Interviewer: The target, a NIPSNAP domain-containing protein from Trichoderma, presents strands and loops where greasy and polar groups lie side by side. How does a 65-residue minibinder cover such a surface and make up for the water it displaces?

The target: MKFQTLAPVLSSTVAIFTHAATAQKTICAGTTGEWFSMAVYPQIHNATYDSTFDMGYYSQQQMPWIYSLFKPFGMTGYTITTLGLDAPYSTLTLMYFPTAEQFEEALAAHGDEIFARVPLFSSEYPPHYIGQVYNITV

The starting binder: MPEREIDVTVELDGEERTFTVRFQRLNEWLFKIDPIELGDYDIEQQIAILLAVDAAIRAAEAADQ

A model of the two together, with the target as the first chain:
């Protein structure tokens, strides 16, 4: 449980990405903004079952490996956020791509092998969402 | 799976915002969401909006079963 709230990992990852991406980011090419992919890892604790999540493996091995696979498809960065012990998810990851097609191609190329490794760090498979960040210009 | 539409209401800084979310389940683990207005929100607000979207989508799918 303490690993879900390790400040250095959460603060460093979120702060670095937020400073680099959010404050300086412009709308990417074309008429669309940057696209995100969100993975949320379920957190379940009841009388008969406790979900598990290994943040050390995830942050130090899994996500850097995914980045190495997805960077050739245009992935520009990611964040890992630890949520509270009462939240329905323990961990939320955002990945960013200039277009939806780049993410879809990355998943087509590597999705099966990525998904196959989830049991190494999580008892739960994460739902994923992909969508576009609109930038409401002034 | 066919595309669906739901309204998601999120409280941000004491104010309610309603987002109309169109989404489609592409397979057992992936949803595609039409563009959503996140760009004027900081990262914590964006996460709150996206978590609310996830909760609403899960509730909508549960109601269909």
């Amino acid at each position: 449980m303490k690993f879900q709230t390790l400040a250095p990992v959460l603060s460093s990852t979120v702060a670095i990405f937020t400073h680099a991406a959010t404050a300086q980011k412009t709308i990417c090419a074309g008429t669309t903004g940057e696209w995100f992919s969100m993975a949320v890892y379920p957190q379940i604790h009841n009388a008969t079952y406790d979900s598990t999540f290994d943040m050390g493996y995830y942050s130090q091995q899994q996500m850097p490996w995914i980045y190495s696979l997805f960077k050739p498809f245009g992935m520009t960065g990611y964040t890992i956020t630890t949520l509270g012990l009462d939240a329905p998810y323990s961990t939320l990851t955002l990945m960013y791509f200039p277009t939806a097609e780049q993410f879809e191609e990355a998943l087509a190329a590597h999705g099966d092998e990525i998904f196959a490794r989830v049991p190494l760090f999580s008892s739960e498979y994460p739902p994923h969402y992909i969508g576009q960040v609109y930038n409401i210009t002034v | 799976m066919p595309e669906r539409e739901i309204d998601v209401t999120v409280e941000l800084d004491g104010e309610e915002r309603t987002f109309t979310v169109r989404f489609q389940r592409l397979n057992e683990w992936l949803f595609k969401i039409d563009p959503i207005e996140l760009g004027d929100y900081d990262i914590e607000q964006q996460i709150a909006i996206l978590l609310a979207v996830d909760a609403a989508i899960r509730a909508a799918e549960a109601a269909d079963q």

Designer: We can compare each mutant with the template, the best design so far. Every structure and binding verdict here is predicted from a modelled interface, not measured.

Interviewer: With Ile57Phe in the binder's helix, would the complex be more or less stable?

Designer: The starting binder has no reliable placement, so Ile57's contacts are unknown. The prediction is less stable. The mutant cannot be placed either, leaving the cause open.

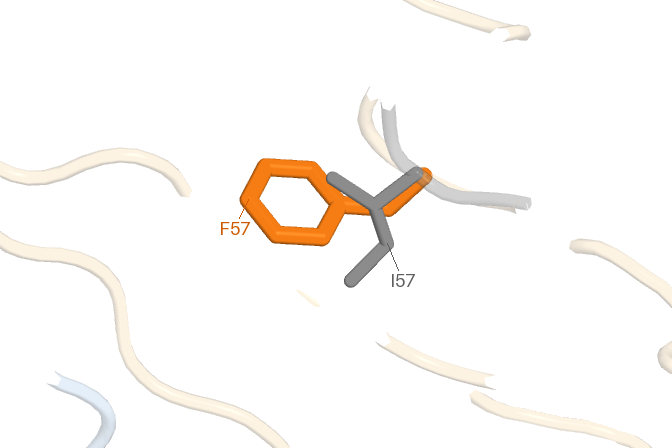
Ile57Phe, with the old binder laid onto the new pose, old side chain gray and new orange; target residues, otherwise blue, are too distant to draw. Here and below, any dashes link polar atoms that lie close in one sampled model; a bond that most other predictions lack is treated as absent in the text.

Interviewer: After Leu51Gln, in the same helix, how well does it bind?

Designer: Leu51's partners are likewise unknown, and predicted binding weakens. No dependable pose emerges to explain why.

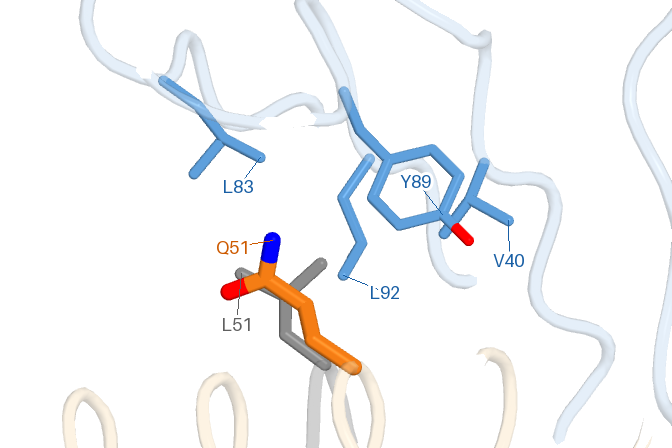
Leu51Gln, with target Val40, Leu83, Tyr89 and Leu92.

Interviewer: Does Trp29Gln improve binding?

Designer: It removes a large loop aromatic whose contacts are undefined. No, the mutant is predicted to bind worse. Its placement stays uncertain, so I cannot name a lost interaction.

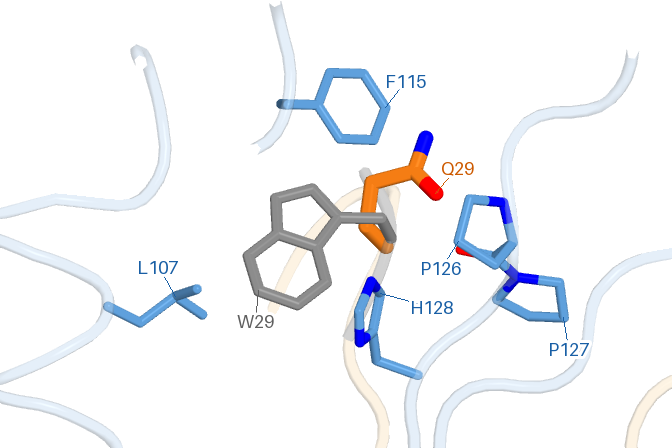
Trp29Gln, with target Leu107, Phe115, Pro126, Pro127 and His128.

Interviewer: What does Phe31Ile do to affinity?

Designer: Phe31 sits in the binder's third strand, with no assignable partners. Predicted affinity increases, and this becomes the template. The binder now docks convincingly: Ile31's backbone hydrogen-bonds to those of target His128 and Ile130, while its side chain rests against target Tyr129. Beta-branched isoleucine favors an extended backbone, which probably helps the strands pair.

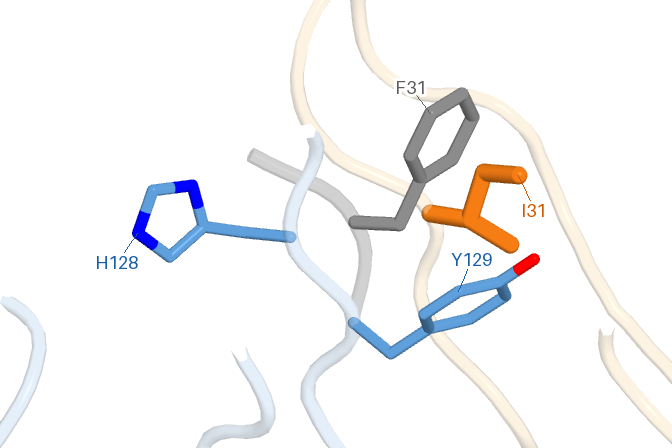
Phe31Ile, with target His128 and Tyr129.

Interviewer: Is Gly39Ser bad news for binding?

Designer: This loop glycine hydrogen-bonds through its backbone to target Asn135 and the backbone of target Tyr134. Yes, predicted binding suffers badly. The binder loses its defined placement, perhaps because the loop needs backbone angles that come easily only to glycine.

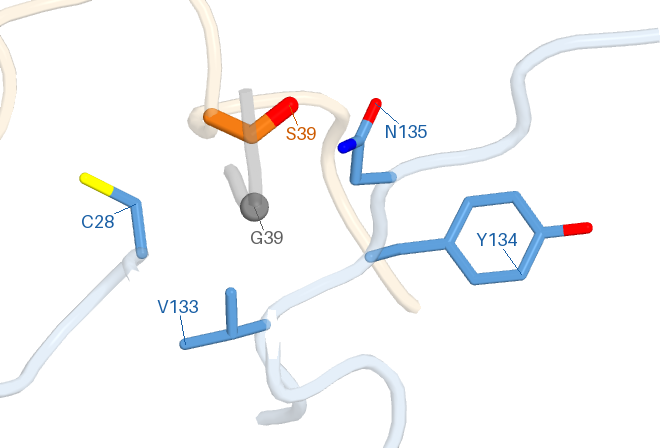
Gly39Ser, with target Cys28, Val133, Tyr134 and Asn135.

Interviewer: Would Lys32Leu make the complex more or less stable?

Designer: Lys32, in the third strand, lies against target Trp35 and Ile130. The modelled complex is less stable. Leucine keeps both partners, but the pose shifts. Lysine's flexible chain and charged tip may suit the tryptophan ring better, though the contacts do not settle it.

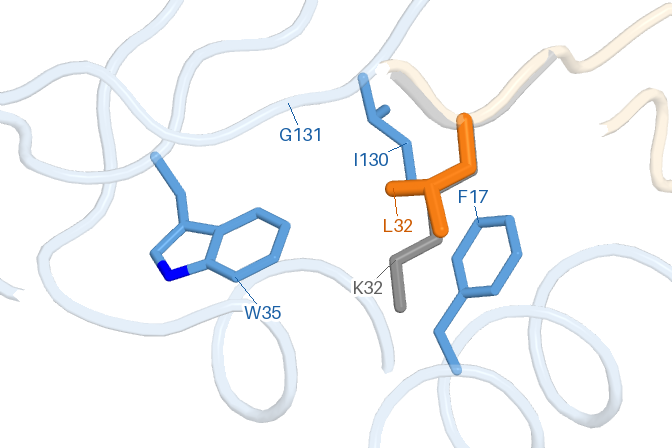
Lys32Leu, with the old binder laid onto the new pose, and target Phe17, Trp35, Ile130 and Gly131.

Interviewer: How well does it bind after Ile57Trp?

Designer: In this template, Ile57 just grazes target Tyr129. Much less well, by prediction, and no trustworthy pose remains. Both phenylalanine and tryptophan fare worse than isoleucine, suggesting that this helix position accommodates aromatic bulk poorly.

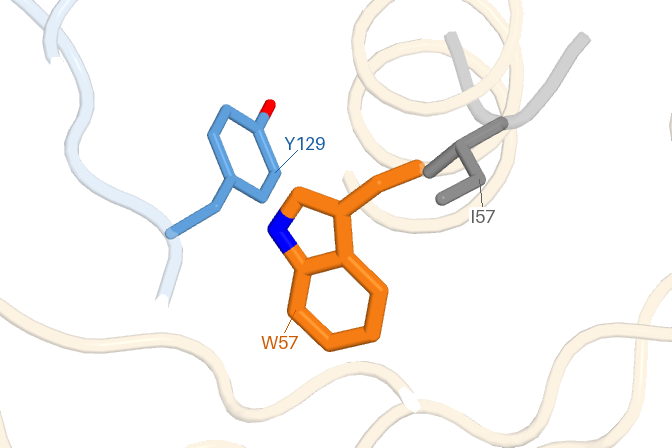
Ile57Trp, with target Tyr129.

Interviewer: Does Leu51Arg make it bind better?

Designer: Leu51 now nestles against target Leu83 and Leu92. No, predicted binding falls sharply, and the docking becomes uncertain. Burying a charge among leucines is probably costly, and a need for hydrophobic character would fit the glutamine result too.

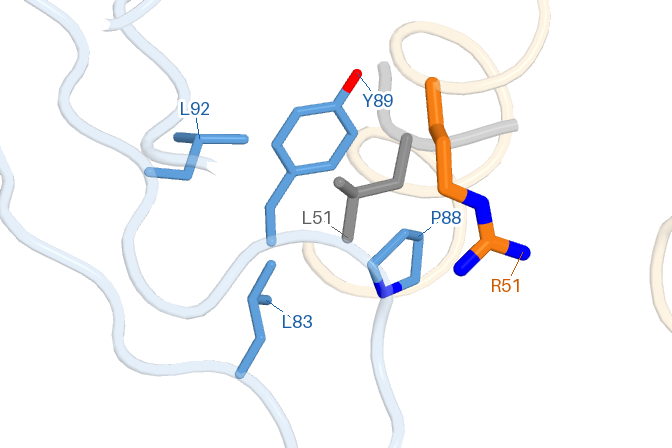
Leu51Arg, with target Leu83, Pro88, Tyr89 and Leu92.

Interviewer: How does Ile31Glu affect affinity?

Designer: Ile31 pairs with target His128 and Ile130 and leans on target Tyr129. Computed affinity drops steeply, leaving no credible pose. Glutamate has the same backbone groups, but its charge and weaker preference for strands likely undermine the pairing.

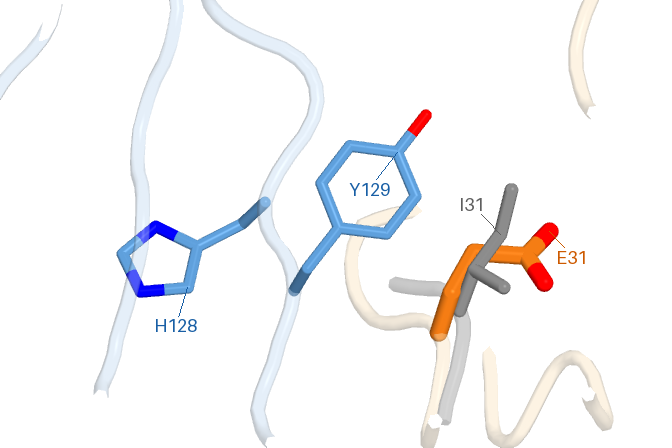
Ile31Glu, with target His128 and Tyr129.

Interviewer: Does Glu37Gly hurt binding?

Designer: Glu37, in the loop after the third strand, rests on target Tyr134 and Ile136. No, predicted binding rises, and the mutation is carried forward. Glycine only brushes those residues, while binder Asp40 gains a hydrogen bond to the backbone of target Ile136. Binder Pro35 loses its packing against target Gln132, and binder Ile36 its backbone bonds to target Gln132 and Tyr134. Flexibility may let the loop settle with less strain, since the contacts alone hardly explain a gain.

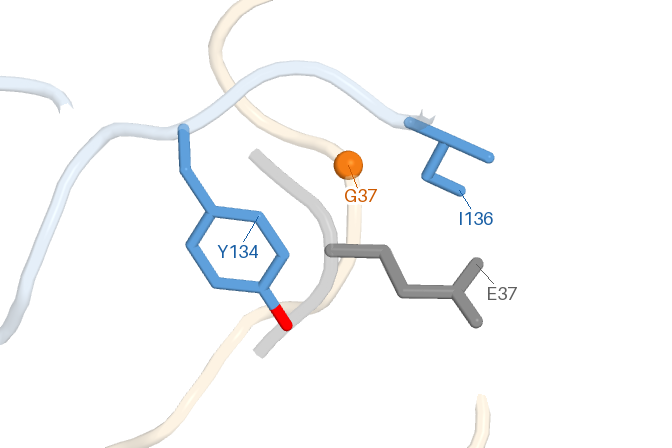
Glu37Gly, with target Tyr134 and Ile136.

Interviewer: With Ile36Pro, is the complex more or less stable?

Designer: Ile36, in that loop, now makes only slight contact with target Tyr134. The prediction is far less stable, with no settled pose. Directly after binder Pro35, another proline may lock the loop into an unsuitable shape.

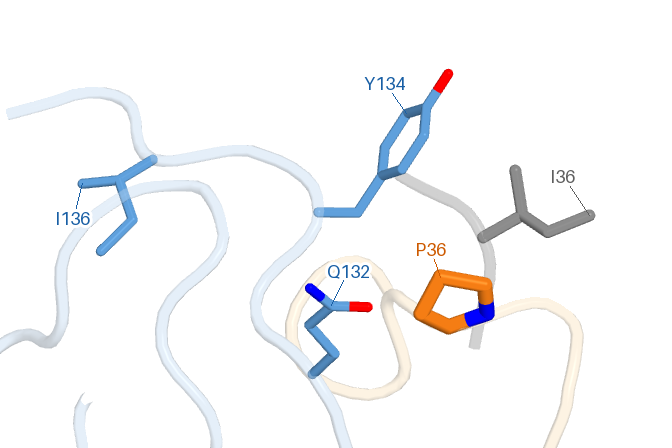
Ile36Pro, with target Gln132, Tyr134 and Ile136.

Interviewer: And how well does it bind after Ile36Leu?

Designer: Starting from the same light touch on target Tyr134, it is expected to bind much less well. Placement is again unreliable. So little contact cannot explain the loss; side-chain branching may influence the loop's shape.

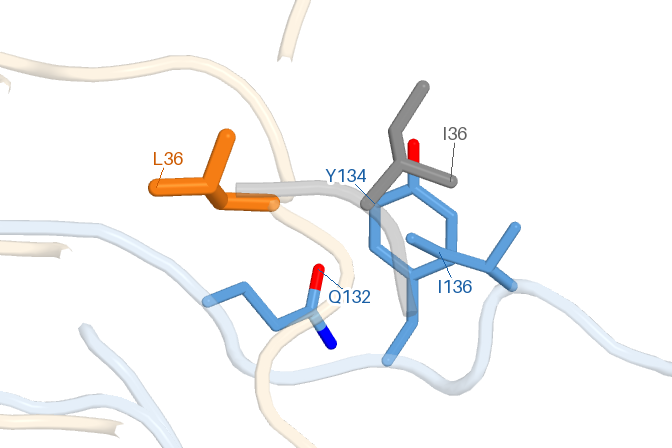
Ile36Leu, with target Gln132, Tyr134 and Ile136.

Interviewer: Does Glu44Met strengthen binding?

Designer: Glu44, in the helix, has no lasting target contact. No, predicted binding stays about the same, and the template stands. Methionine reaches target Phe17, but that contact apparently adds little.

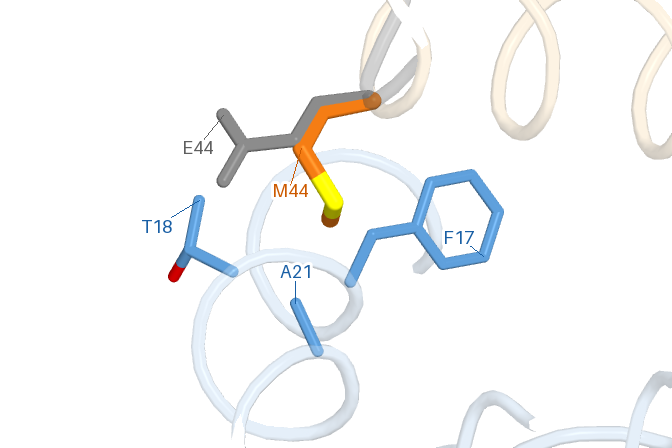
Glu44Met, with the old binder laid onto the new pose, and target Phe17, Thr18 and Ala21.

Interviewer: What is the effect of Pro35Val on affinity?

Designer: Pro35 skims target Gln132 from the start of the loop. Predicted affinity increases, making this the template. The pose shifts, yet valine holds no consistent target contact. Any benefit probably comes from freeing the backbone from proline's ring.

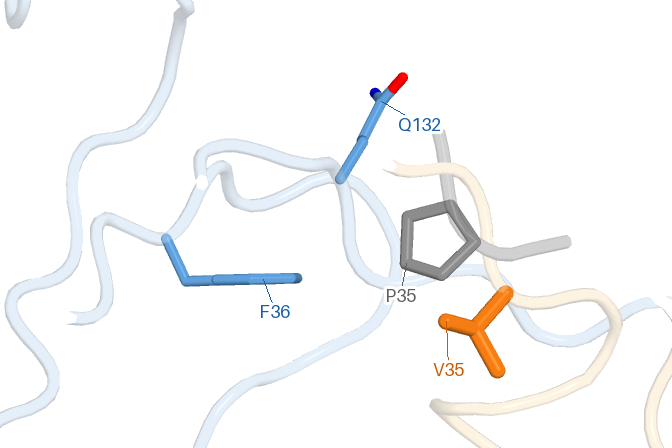
Pro35Val, with target Phe36 and Gln132.

Interviewer: Is Ile36Pro bad news on this template?

Designer: Here Ile36 sits against target Ile136. No, predicted binding rises, and the proline is kept. The binder shifts again, with Pro36 lightly touching target Tyr134 and Ile136. The mutation that did so poorly beside Pro35 helps beside Val35, suggesting that one proline here sets a useful bend where two in succession do not.

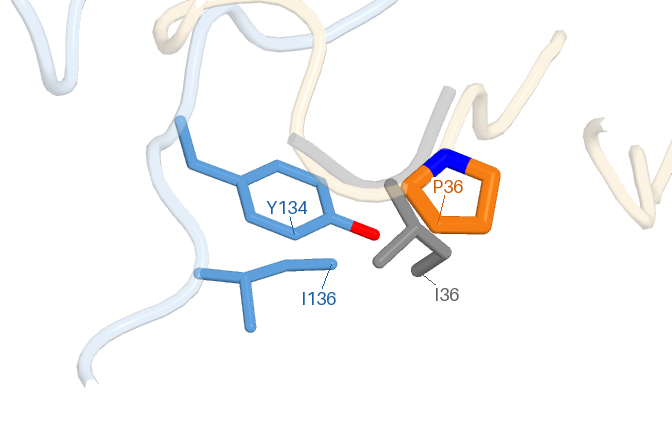
Ile36Pro, with target Tyr134 and Ile136.

Interviewer: Would Gly37Gln leave the complex more or less stable?

Designer: Gly37 has glancing contacts with target Tyr134, Asn135 and Ile136. The computed complex is less stable. Glutamine still brushes Tyr134 and Ile136, but the pose moves and binder Asp40 loses its packing against Asn135. Glycine outranks both glutamate and glutamine, so backbone freedom likely matters here.

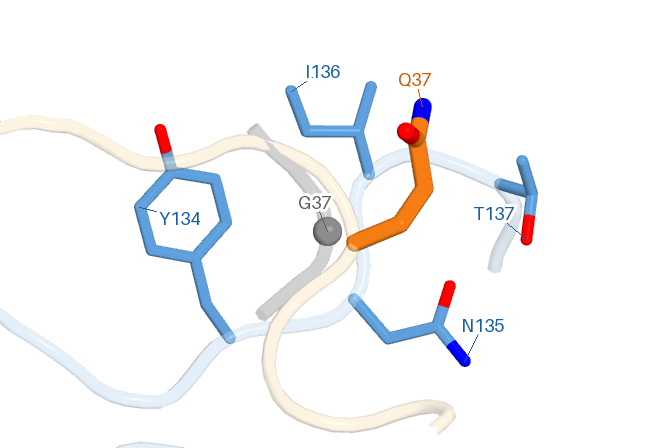
Gly37Gln, with target Tyr134, Asn135, Ile136 and Thr137.

Interviewer: After Ala48Leu, how well does it bind?

Designer: Ala48, in the helix, has no regular target partner. Predicted binding is about as before, so alanine stays. Leucine finds no partner either. Elsewhere, binder Trp29 trades target Tyr125 and Pro126 for Phe115, possibly an even exchange.

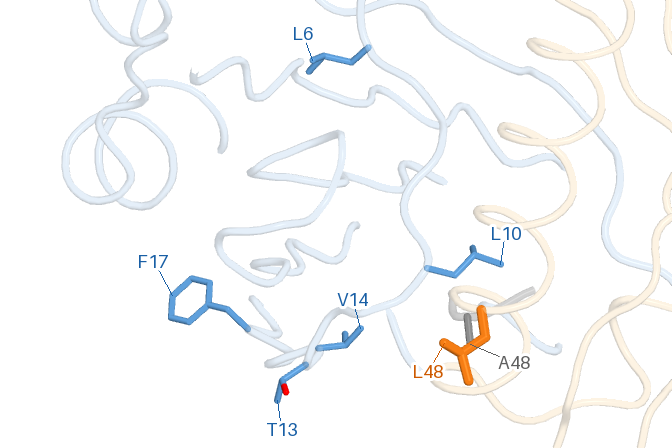
Ala48Leu, with target Leu6, Leu10, Thr13, Val14 and Phe17.

Interviewer: Does Ile47Ser improve binding?

Designer: Ile47 presses from the helix onto target Leu94. No, predicted binding is far worse. Serine only grazes target Thr79, Thr81, Leu92 and Leu94. In the shifted pose, binder Ile43 meets target Ala29, and binder Gln46 hydrogen-bonds to target Tyr96 and the backbone of target Gly30. These gains apparently cannot replace the lost hydrophobic burial.

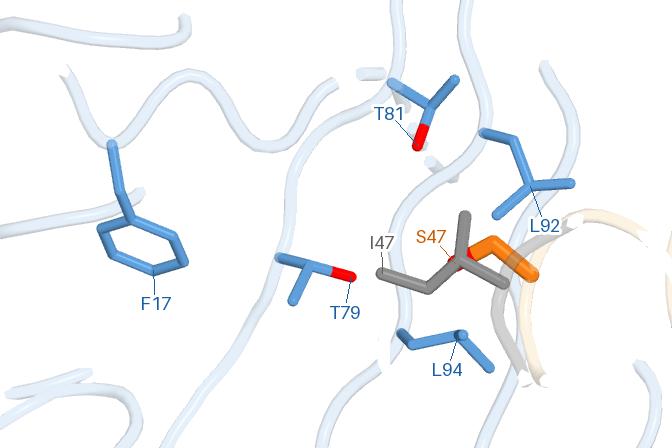
Ile47Ser, with target Phe17, Thr79, Thr81, Leu92 and Leu94.

Interviewer: Which design ranks highest overall?

Designer: Phe31Ile+Pro35Val+Ile36Pro+Glu37Gly, which ranks far above the start and has a confidently predicted interface.

Its sequence: MPEREIDVTVELDGEERTFTVRFQRLNEWLIKIDVPGLGDYDIEQQIAILLAVDAAIRAAEAADQ

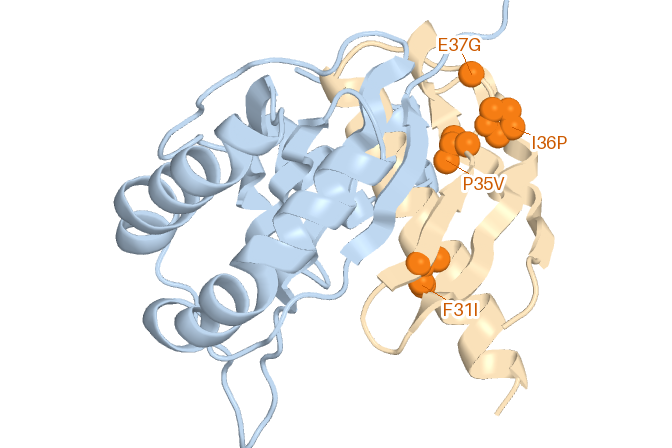
The whole final complex, target pale blue and binder pale orange, with side chains that differ from the start as orange spheres.

Interviewer: So what does this target want from a binder?

Designer: The predictions favor a strand that pairs with the backbone of target His128 and Ile130, through binder Trp29, Ile31 and Ile33. Position 31 does best with a beta-branched hydrophobic residue, and 32 prefers lysine to leucine.

They also favor a helix with aliphatic side chains facing the target's strands: binder Ile47 on target Leu94, and binder Leu51 on target Leu83 and Leu92. Binder Leu50 covers target Phe36 and Met38, while binder Asp54 and Arg58 hydrogen-bond to target Tyr89, though no mutant tests those positions.

Between strand and helix, the favored loop has Val35, Pro36, Gly37 and Gly39, with binder Leu38 and Gly39 bonding to the backbone of target Tyr134. Its residues need to be judged together, because one can reverse a neighbor's effect. The predictions argue against consecutive prolines at binder positions 35 and 36, leucine following Pro35, replacing either glycine, polar or charged residues at 31, 47 and 51, and large aromatics at 57.